The target is a restriction endonuclease from Actinomycetes, or possibly one domain of it. The site is largely helical, with adjoining loops, and presents both nonpolar and acidic side chains to a helical minibinder of 74 residues.

Target sequence: MSGTHTVLYDPHGLIEAQLPLDRTPYEALVTAVLAWKDPHLETRDYEQIALQLTGHARAVAAGVQHHAAALPKNDGRGALAEVILREAARRLSAPPEGTARCAQNRARIVRALYTRLDRLTEALPADT

Starting binder: MSAVERLRELLRKIAKAKTSEEILRLVAEIFRISAEEAKKFAAGGPTKQDFRDFVTILRIHKLAALIRHTVENQ

This is the structural model for those sequences.
């Protein structure tokens, strides 16, 4: 693969979901988006930010689904995760709008999914 | 040199690399730079250009992660 202009197009997060989850740079984006103080971005910029957050949210959701599936069927955390995953999928199915509000809504979805992921991974006995 | 240009230069070096070891070393440098840029970006006050650059940084980061995955699973 040649060239300084090569970039990955993964709007549905399918490729990212196959990779080890790296939350640090995406949390930086979430933090900045949620702290906006009148950013005056162009429609295209909002769309691109929302696309990054959408792809990442789907990758995190795949992680949440994976860990929730390891829980006993009567564990309330599993049932809560399923509700949150269904709502996230519904909200993410619409094309991203080129607005600050859409980008912020997508950022909140990412944060909510990380909150779920953290609760699920704290419950698993793999830690020492 | 801008962070985006530094990352693009690393991608060009990866394209010319002759060994998996060299590729993985270059990928590690991409991750180090993207983490440093994420800290700066999170510190607040990003401009319009900073957002555009950071989206590009995220795309390069994801490509580097795919390259690492491919090399490590060959």
């Amino acid at each position: 693969m040649s060239g300084t202009h090569t970039v990955l197009y993964d709007p549905h997060g399918l490729i990212e979901a196959q990779l080890p989850l790296d939350r640090t740079p995406y949390e930086a984006l979430v933090t900045a988006v949620l702290a906006w103080k009148d950013p005056h971005l162009e429609t295209r910029d909002y769309e691109q930010i929302a696309l990054q957050l959408t792809g990442h949210a789907r990758a995190v959701a795949a992680g949440v689904q994976h860990h929730a599936a390891a829980l006993p069927k009567n564990d309330g955390r599993g049932a809560l995760a399923e509700v949150i995953l269904r709502e996230a999928a519904r909200r993410l199915s619409a094309p991203p709008e080129g607005t600050a509000r859409c980008a912020q809504n997508r950022a909140r979805i990412v944060r909510a999914l990380y909150t779920r992921l953290d609760r699920l991974t704290e419950a698993l006995p793999a830690d020492t | 040199m801008s962070a985006v240009e530094r990352l693009r230069e690393l991608l060009r070096k990866i394209a010319k690399a002759k060994t998996s070891e060299e590729i993985l070393r270059l990928v590690a440098e991409i991750f180090r730079i993207s983490a440093e840029e994420a800290k700066k970006f999170a510190a607040g006050g990003p401009t319009k250009q900073d957002f555009r650059d950071f989206v590009t940084i995220l795309r390069i980061h994801k490509l580097a992660a795919l390259i690492r995955h491919t090399v490590e699973n060959q």

Every structure and outcome here reflects a computed view of the interface, and none is a laboratory measurement. Each trial makes one or more swaps in the reference, the best binder so far, and is compared with it.

## Trial 1: A42G + R52E + R59H

Binder Ala42, in helix 2, touches target Ala28. In binder helix 3, Arg52 forms a salt bridge with target Asp45, while Arg59 meets target Val7 and hydrogen-bonds to Gln48. Do these swaps give a better, worse or equivalent binder?

Prediction: A worse binder. Gly42 has no stable contact, Glu52 puts negative charge beside target Asp45, and His59 bonds to target Gln52 and the Leu8 backbone instead of Gln48. Charge repulsion may contribute, but the swaps' effects cannot be separated.

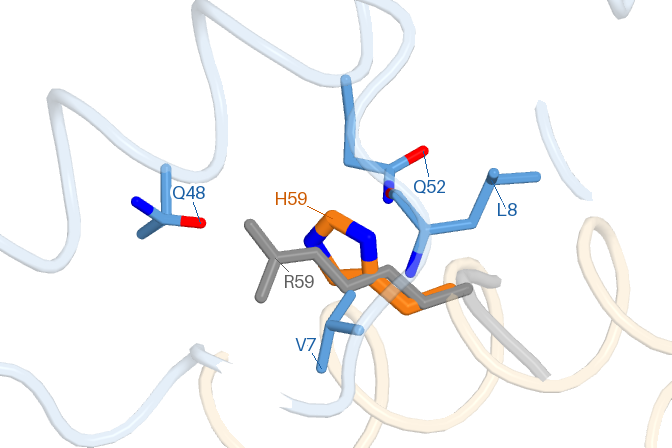
R59H near target Val7, Leu8, Gln48 and Gln52, with the old side chain gray, the new one orange and target residues blue. Only one of the repeated predictions is pictured each time, with dashes for its possible hydrogen bonds; the text follows the consensus of the predictions, so the two can differ.

## Trial 2: L11G + A15L + R52E

In binder helix 1, Leu11 grazes target Thr6 and Ala15 makes no lasting contact. Binder Arg52 pairs with target Asp45. Would these swaps be worth keeping?

Prediction: No, modelled binding declines sharply. The binder cannot be placed reliably, so there are no new contacts to read. Glycine may destabilize helix 1 and glutamate may repel target Asp45, though neither is tested alone.

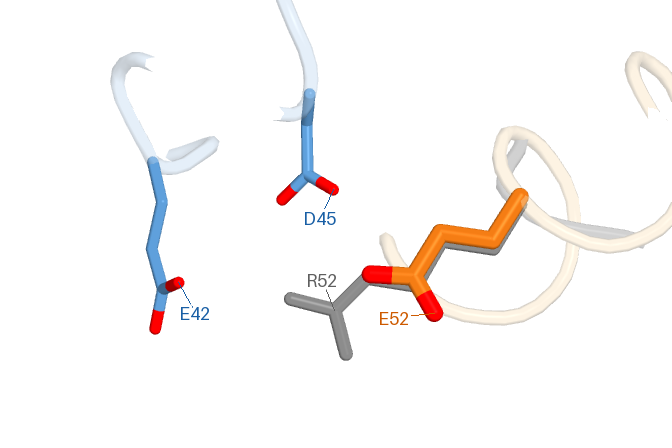
R52E beside target Glu42 and Asp45.

## Trial 3: F41W

Phe41, in binder helix 2, lies against target Ala28, Leu29 and Ala32. Is F41W predicted to improve on the reference?

Prediction: No, it is a step backward. Trp41 keeps only target Ala32, and binder Phe54 loses target Ala28. The larger ring probably fits this nonpolar helix face less closely.

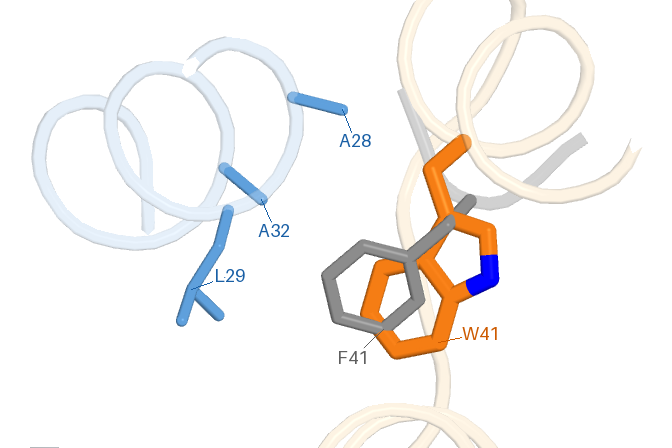
F41W with target Ala28, Leu29 and Ala32.

## Trial 4: L58M

Leu58, in binder helix 3, nestles against target Pro25, Tyr26 and Gln52. Does L58M reduce affinity for the target?

Prediction: Yes, computed affinity seems to decrease. Met58 retains target Pro25 and Tyr26 but trades Gln52 for Leu29. Both side chains are nonpolar, so branched leucine may simply suit this space better than the more flexible methionine.

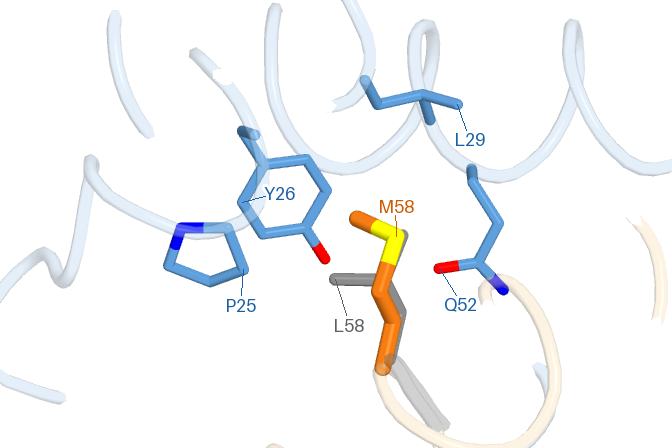
L58M among target Pro25, Tyr26, Leu29 and Gln52.

## Trial 5: A65R

Ala65, farther along binder helix 3, only brushes target Leu19. Evaluate A65R: better binder, worse binder, or equivalent?

Prediction: A better binder, and A65R is carried forward. Arg65 forms a salt bridge with target Glu16, lies along Leu19 and Asp22, and hydrogen-bonds to the Pro20 backbone. Its length and positive charge likely let it engage an acidic region beyond alanine's reach.

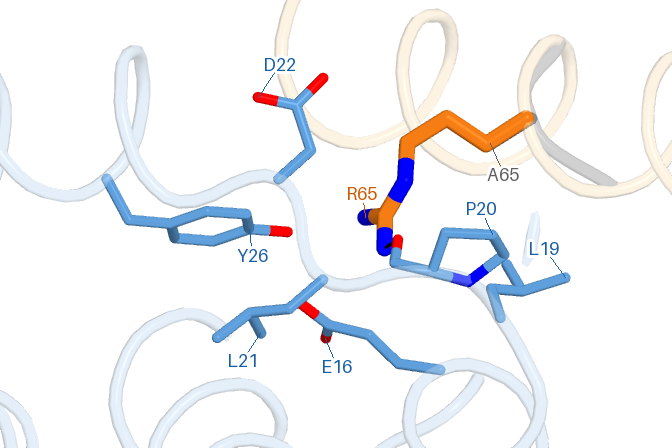
A65R with target Glu16, Leu19, Pro20 and Asp22.

## Trial 6: K62R

Lys62, in binder helix 3, touches target Leu8 and forms salt bridges with Asp10 and Glu16. If K62R were adopted, would it be worth keeping?

Prediction: No, binding is expected to decline. Arg62 hydrogen-bonds to target Tyr26, Gln52 and the Leu8 backbone and keeps the Glu16 bridge, but loses the bridge to Asp10. Binder Arg59 also leaves target Val7. The added bonds may not make up for these losses.

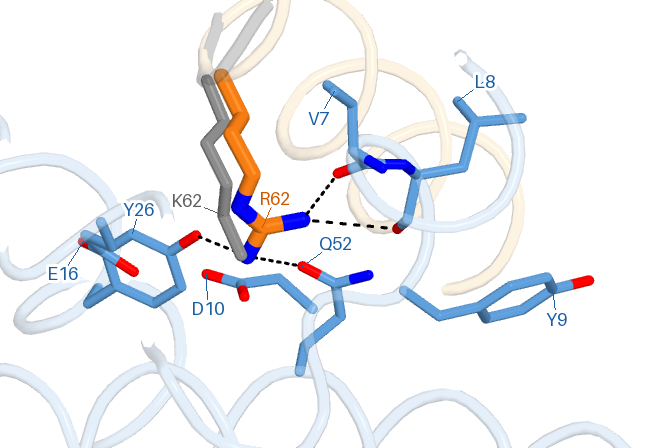
K62R near target Leu8, Asp10, Glu16, Tyr26 and Gln52.

## Trial 7: F54Y

Phe54, in binder helix 3, rests on target Pro25, Ala28 and Leu29. Would you expect F54Y to improve on the reference?

Prediction: Yes, it is an improvement, and F54Y joins A65R in the reference. Tyr54 stays against target Leu29 and hydrogen-bonds to the Pro25 backbone. The added hydroxyl plausibly anchors the ring, outweighing some lost packing around target Pro25 and Ala28.

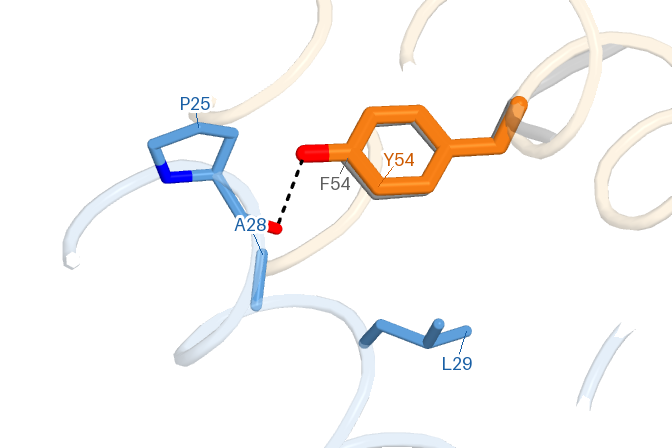
F54Y with target Pro25, Ala28 and Leu29.

## Trial 8: F51W

Phe51, in binder helix 3, occupies a nonpolar pocket formed by target Leu29, Ala32, Trp36, Leu41 and Ile49. Does F51W lower affinity?

Prediction: Yes, modelled affinity seems to fall. Trp51 keeps those neighbors and adds target Val33, but binder Arg65 loses its salt bridge to target Glu16. The bulkier ring may shift the helix at a cost elsewhere, since the local contacts alone do not explain the decline.

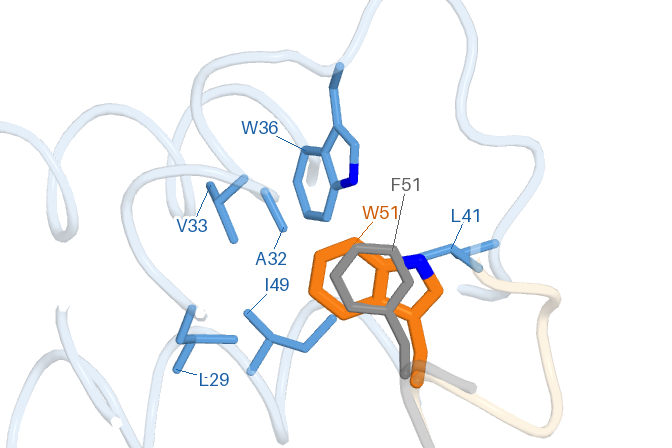
F51W among target Leu29, Ala32, Val33, Trp36, Leu41 and Ile49.

## Trial 9: K62R with Tyr54 present

In the current reference, binder Lys62 still touches target Leu8 and pairs with Asp10 and Glu16. In this setting, is the K62R variant better, worse or equivalent?

Prediction: A worse binder. Arg62 hydrogen-bonds to target Tyr26, Gln52 and the Val7 backbone, but its salt bridges are gone, and binder Leu66 loses target Ile15. As in trial 6, giving up charge pairing for hydrogen bonds appears to be a poor trade.

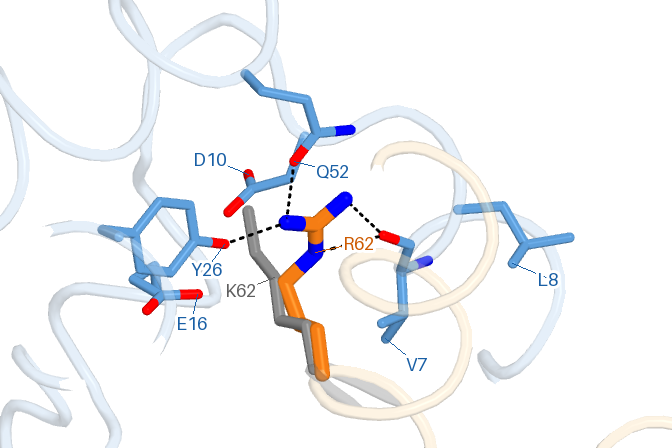
K62R near target Val7, Asp10, Glu16, Tyr26 and Gln52.

## Trial 10: Y54M

Binder Tyr54 bonds to the backbone of target Pro25 and leans on Leu29. Would Y54M be worth adopting?

Prediction: No, computed binding declines steeply. Met54 only skims target Pro25, and new contacts from binder Ala38, Ala42 and His61 do not compensate. Methionine has neither the ring nor the hydroxyl, which probably costs both packing and anchoring.

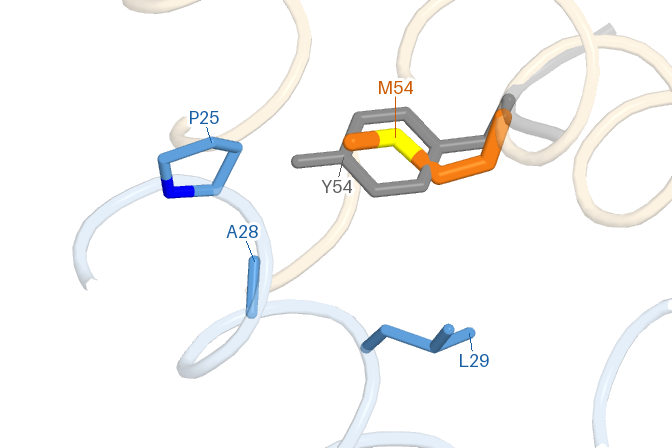
Y54M with target Pro25, Ala28 and Leu29.

## Trial 11: A42I

Ala42, in binder helix 2, now makes only glancing contact with target Ala28. Is A42I predicted to be an improvement?

Prediction: No, the two are roughly equal, and the reference keeps alanine. Ile42 reaches target Ala28 and Thr31 without a clear benefit, which suggests that this position has spare room but contributes little.

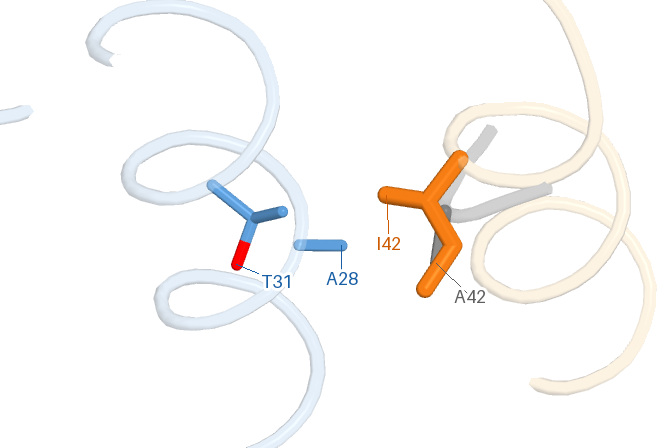
A42I beside target Ala28 and Thr31.

## Trial 12: F51L + R59L + I67M

In binder helix 3, Phe51 fills the nonpolar pocket, Arg59 meets target Val7 and Gln48, and Ile67 has no regular target partner. Do these swaps reduce affinity?

Prediction: Yes, predicted affinity drops greatly. Leu51 scarcely reaches target Trp36 and Leu41. Leu59 touches target Tyr9 and Gln52 but cannot replace the hydrogen bond to Gln48, and Met67 stays uninvolved. Salt bridges to target Glu42 also vanish. An underfilled pocket is a likely contributor, though no swap is isolated.

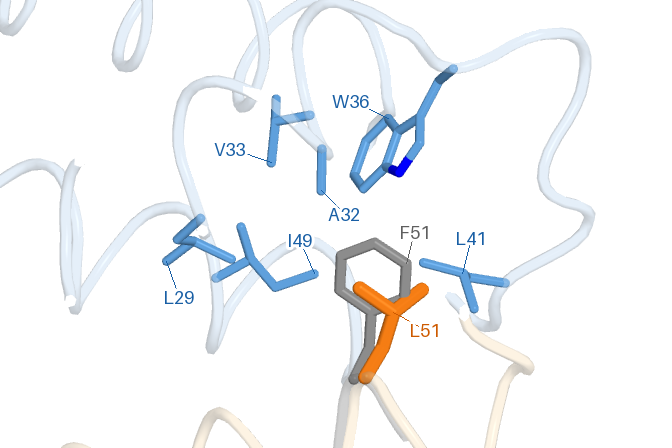
F51L among target Leu29, Ala32, Trp36, Leu41 and Ile49.

## Trial 13: R65S

Binder Arg65 pairs with target Glu16 and contacts the loop at Leu19, Pro20 and Asp22. Does R65S make a better, worse or equivalent binder?

Prediction: A worse binder. Ser65 retains only a faint touch on target Leu19, much as alanine does in the starting design. Polarity alone seems insufficient here without length and positive charge.

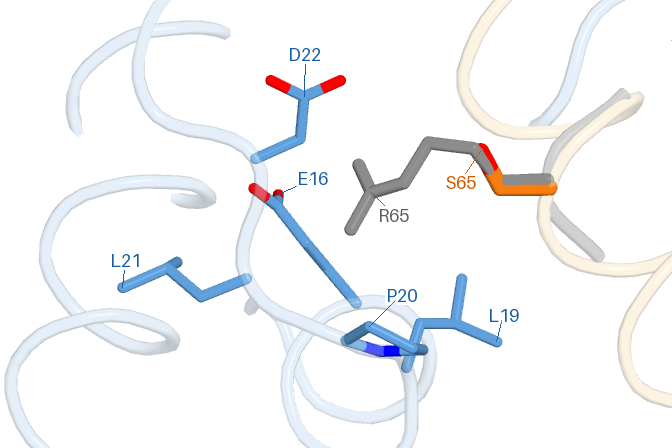
R65S with target Glu16, Leu19, Pro20 and Asp22.

## Trial 14: F41I + K48Y + Y54W

Binder Phe41 covers target Ala28, Leu29 and Ala32, and binder Tyr54 engages target Pro25 and Leu29. Lys48, early in binder helix 3, touches target Leu41 and pairs with Glu42. Is this combination worth keeping?

Prediction: No, expected binding is far worse, and no dependable arrangement of the complex emerges. Removing a positive charge while reshaping the aromatic surface may disrupt the fit, but each swap's share is unknown.

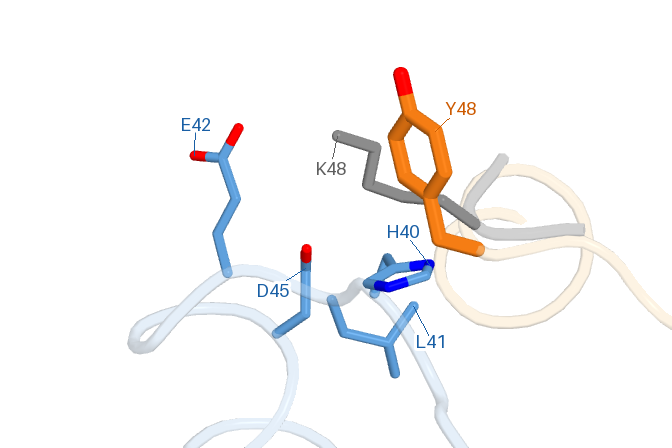
K48Y near target His40, Leu41, Glu42 and Asp45, with the variant overlaid on the earlier design's pose.

## Trial 15: R12N + F51V + L58E

Arg12, in binder helix 1, touches target Thr4. Binder Phe51 sits in the pocket, and binder Leu58 meets target Pro25, Tyr26 and Gln52. Is this variant expected to surpass the reference?

Prediction: No, it is a large step backward. Asn12 loses contact, and Val51 retains only target Leu41 and Ile49. Glu58 hydrogen-bonds to target Gln52 but leaves Pro25. A poorly filled pocket and a charge in largely nonpolar surroundings could both contribute.

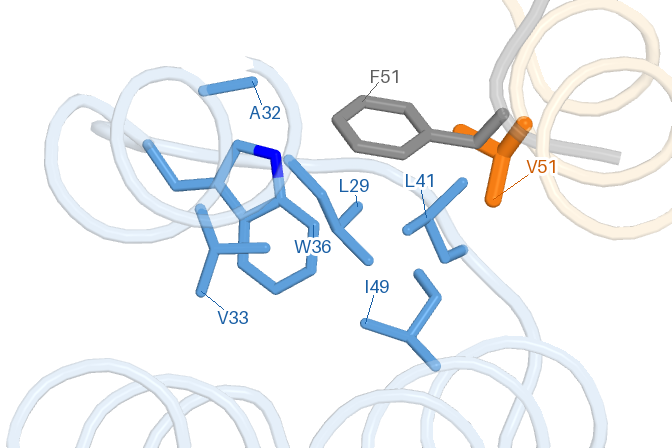
F51V among target Leu29, Ala32, Trp36, Leu41 and Ile49.

## Trial 16: R59I

Binder Arg59 lies against target Val7 and hydrogen-bonds to Gln48. Does R59I weaken affinity?

Prediction: Yes, computed affinity seems to decrease. Ile59 touches target Leu8 instead, and the salt bridges from binder Lys62 to target Asp10 and binder Arg65 to target Glu16 disappear. Arginine's polar reach may help hold this stretch of helix in position.

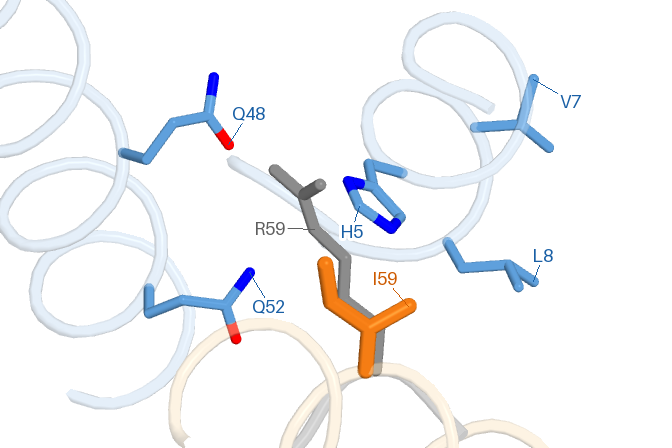
R59I near target Val7, Leu8, Gln48 and Gln52.

## Trial 17: R59V

The reference retains Arg59 and its contacts with target Val7 and Gln48. Evaluate R59V: better, worse or equivalent?

Prediction: A worse binder. Val59 merely grazes target Leu8 and Gln52, and binder Arg65 again loses its bridge to target Glu16. Like isoleucine, valine lacks the length and polar tip to bond with target Gln48, a plausible shared cause.

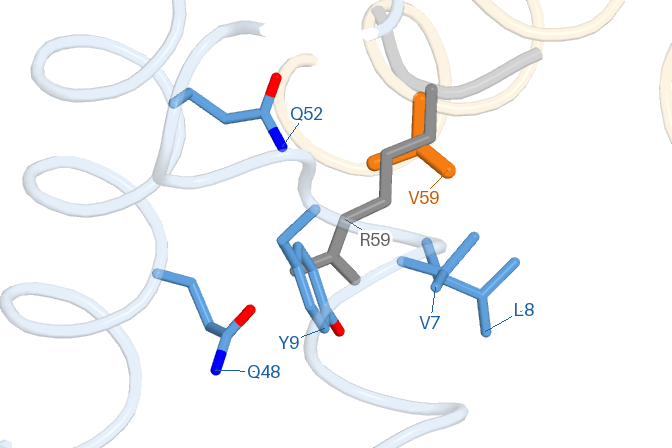
R59V near target Val7, Leu8, Tyr9, Gln48 and Gln52.

## Trial 18: S34I + K62R + L66Y

Ser34, in binder helix 2, has no consistent target contact. In helix 3, binder Lys62 touches target Leu8 and pairs with Asp10 and Glu16, while binder Leu66 meets target Ile15. Would these swaps be worth keeping together?

Prediction: Yes, modelled binding improves, and all three enter the reference. Ile34 reaches target Pro25, and Tyr66 lies against target Val7 and Leu19. Arg62 hydrogen-bonds to target Gln52 and the Val7 and Leu8 backbones while preserving the Asp10 and Glu16 salt bridges. The accompanying swaps may let arginine add bonds without sacrificing charge pairing, but the credit belongs to the combination.

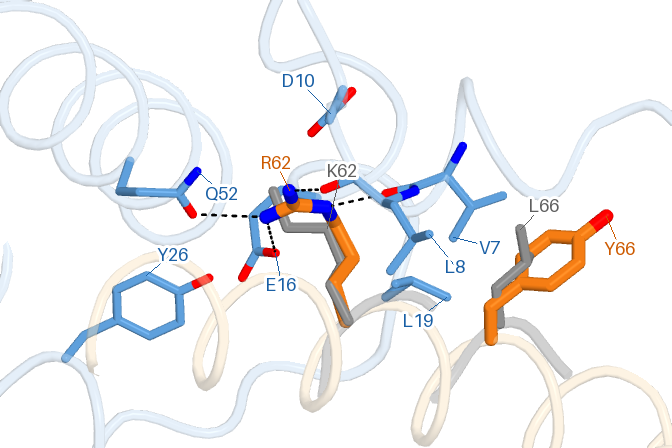
K62R + L66Y with target Val7, Leu8, Asp10, Glu16, Leu19 and Gln52.

## Trial 19: R52N

Binder Arg52 forms salt bridges with target Glu42 and Asp45. Is R52N predicted to improve on the reference?

Prediction: No, it is roughly equal, so Arg52 stays. Asn52 hardly reaches target Asp45, while binder Ala38 regains target Pro25. The lost bridges apparently add little overall, perhaps because water competes for these charges.

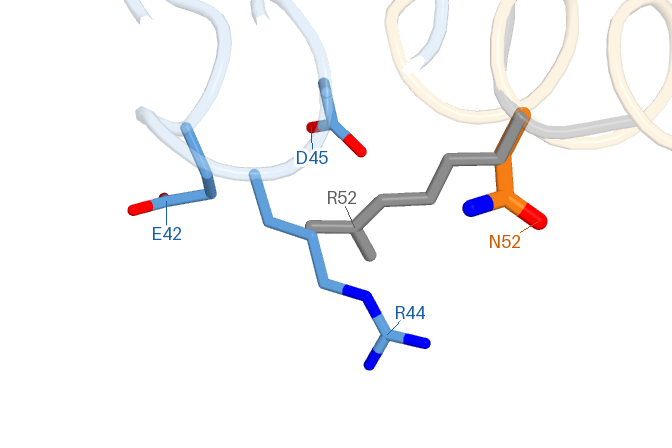
R52N beside target Glu42, Arg44 and Asp45.

## What this target wants

The best design comes from trial 18. It carries S34I + F54Y + K62R + A65R + L66Y and ranks far above the start, with a confidently predicted interface.

Final binder: MSAVERLRELLRKIAKAKTSEEILRLVAEIFRIIAEEAKKFAAGGPTKQDFRDYVTILRIHRLARYIRHTVENQ

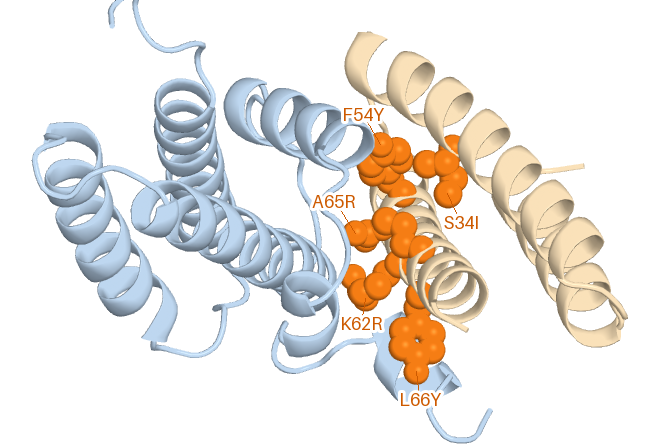
The whole final complex, with the target pale blue, the binder pale orange and side chains that differ from the start as orange spheres.

The predictions favor an interface carried by binder helix 3, with support from helix 2. Its nonpolar center calls for closely matched shapes: phenylalanine at 41 and 51, leucine at 58, and tyrosine at 54, which can bond to the backbone of target Pro25.

Beside that center, they favor long, positively charged side chains, with binder Arg59 reaching target Gln48, position 62 pairing with target Asp10 and Glu16, and binder Arg65 pairing with target Glu16. At 62, arginine on its own ranks below lysine and is favored only as part of the combination with binder Ile34 and Tyr66. Binder positions 42 and 52 are more forgiving, accepting isoleucine and asparagine respectively.

The predictions argue against tryptophan at 41 or 51, methionine at 54 or 58, short nonpolar residues at 59, and small residues at 65. Smaller side chains at 51 and glutamate at 52 or 58 also look unfavorable, although that evidence comes only from combined swaps.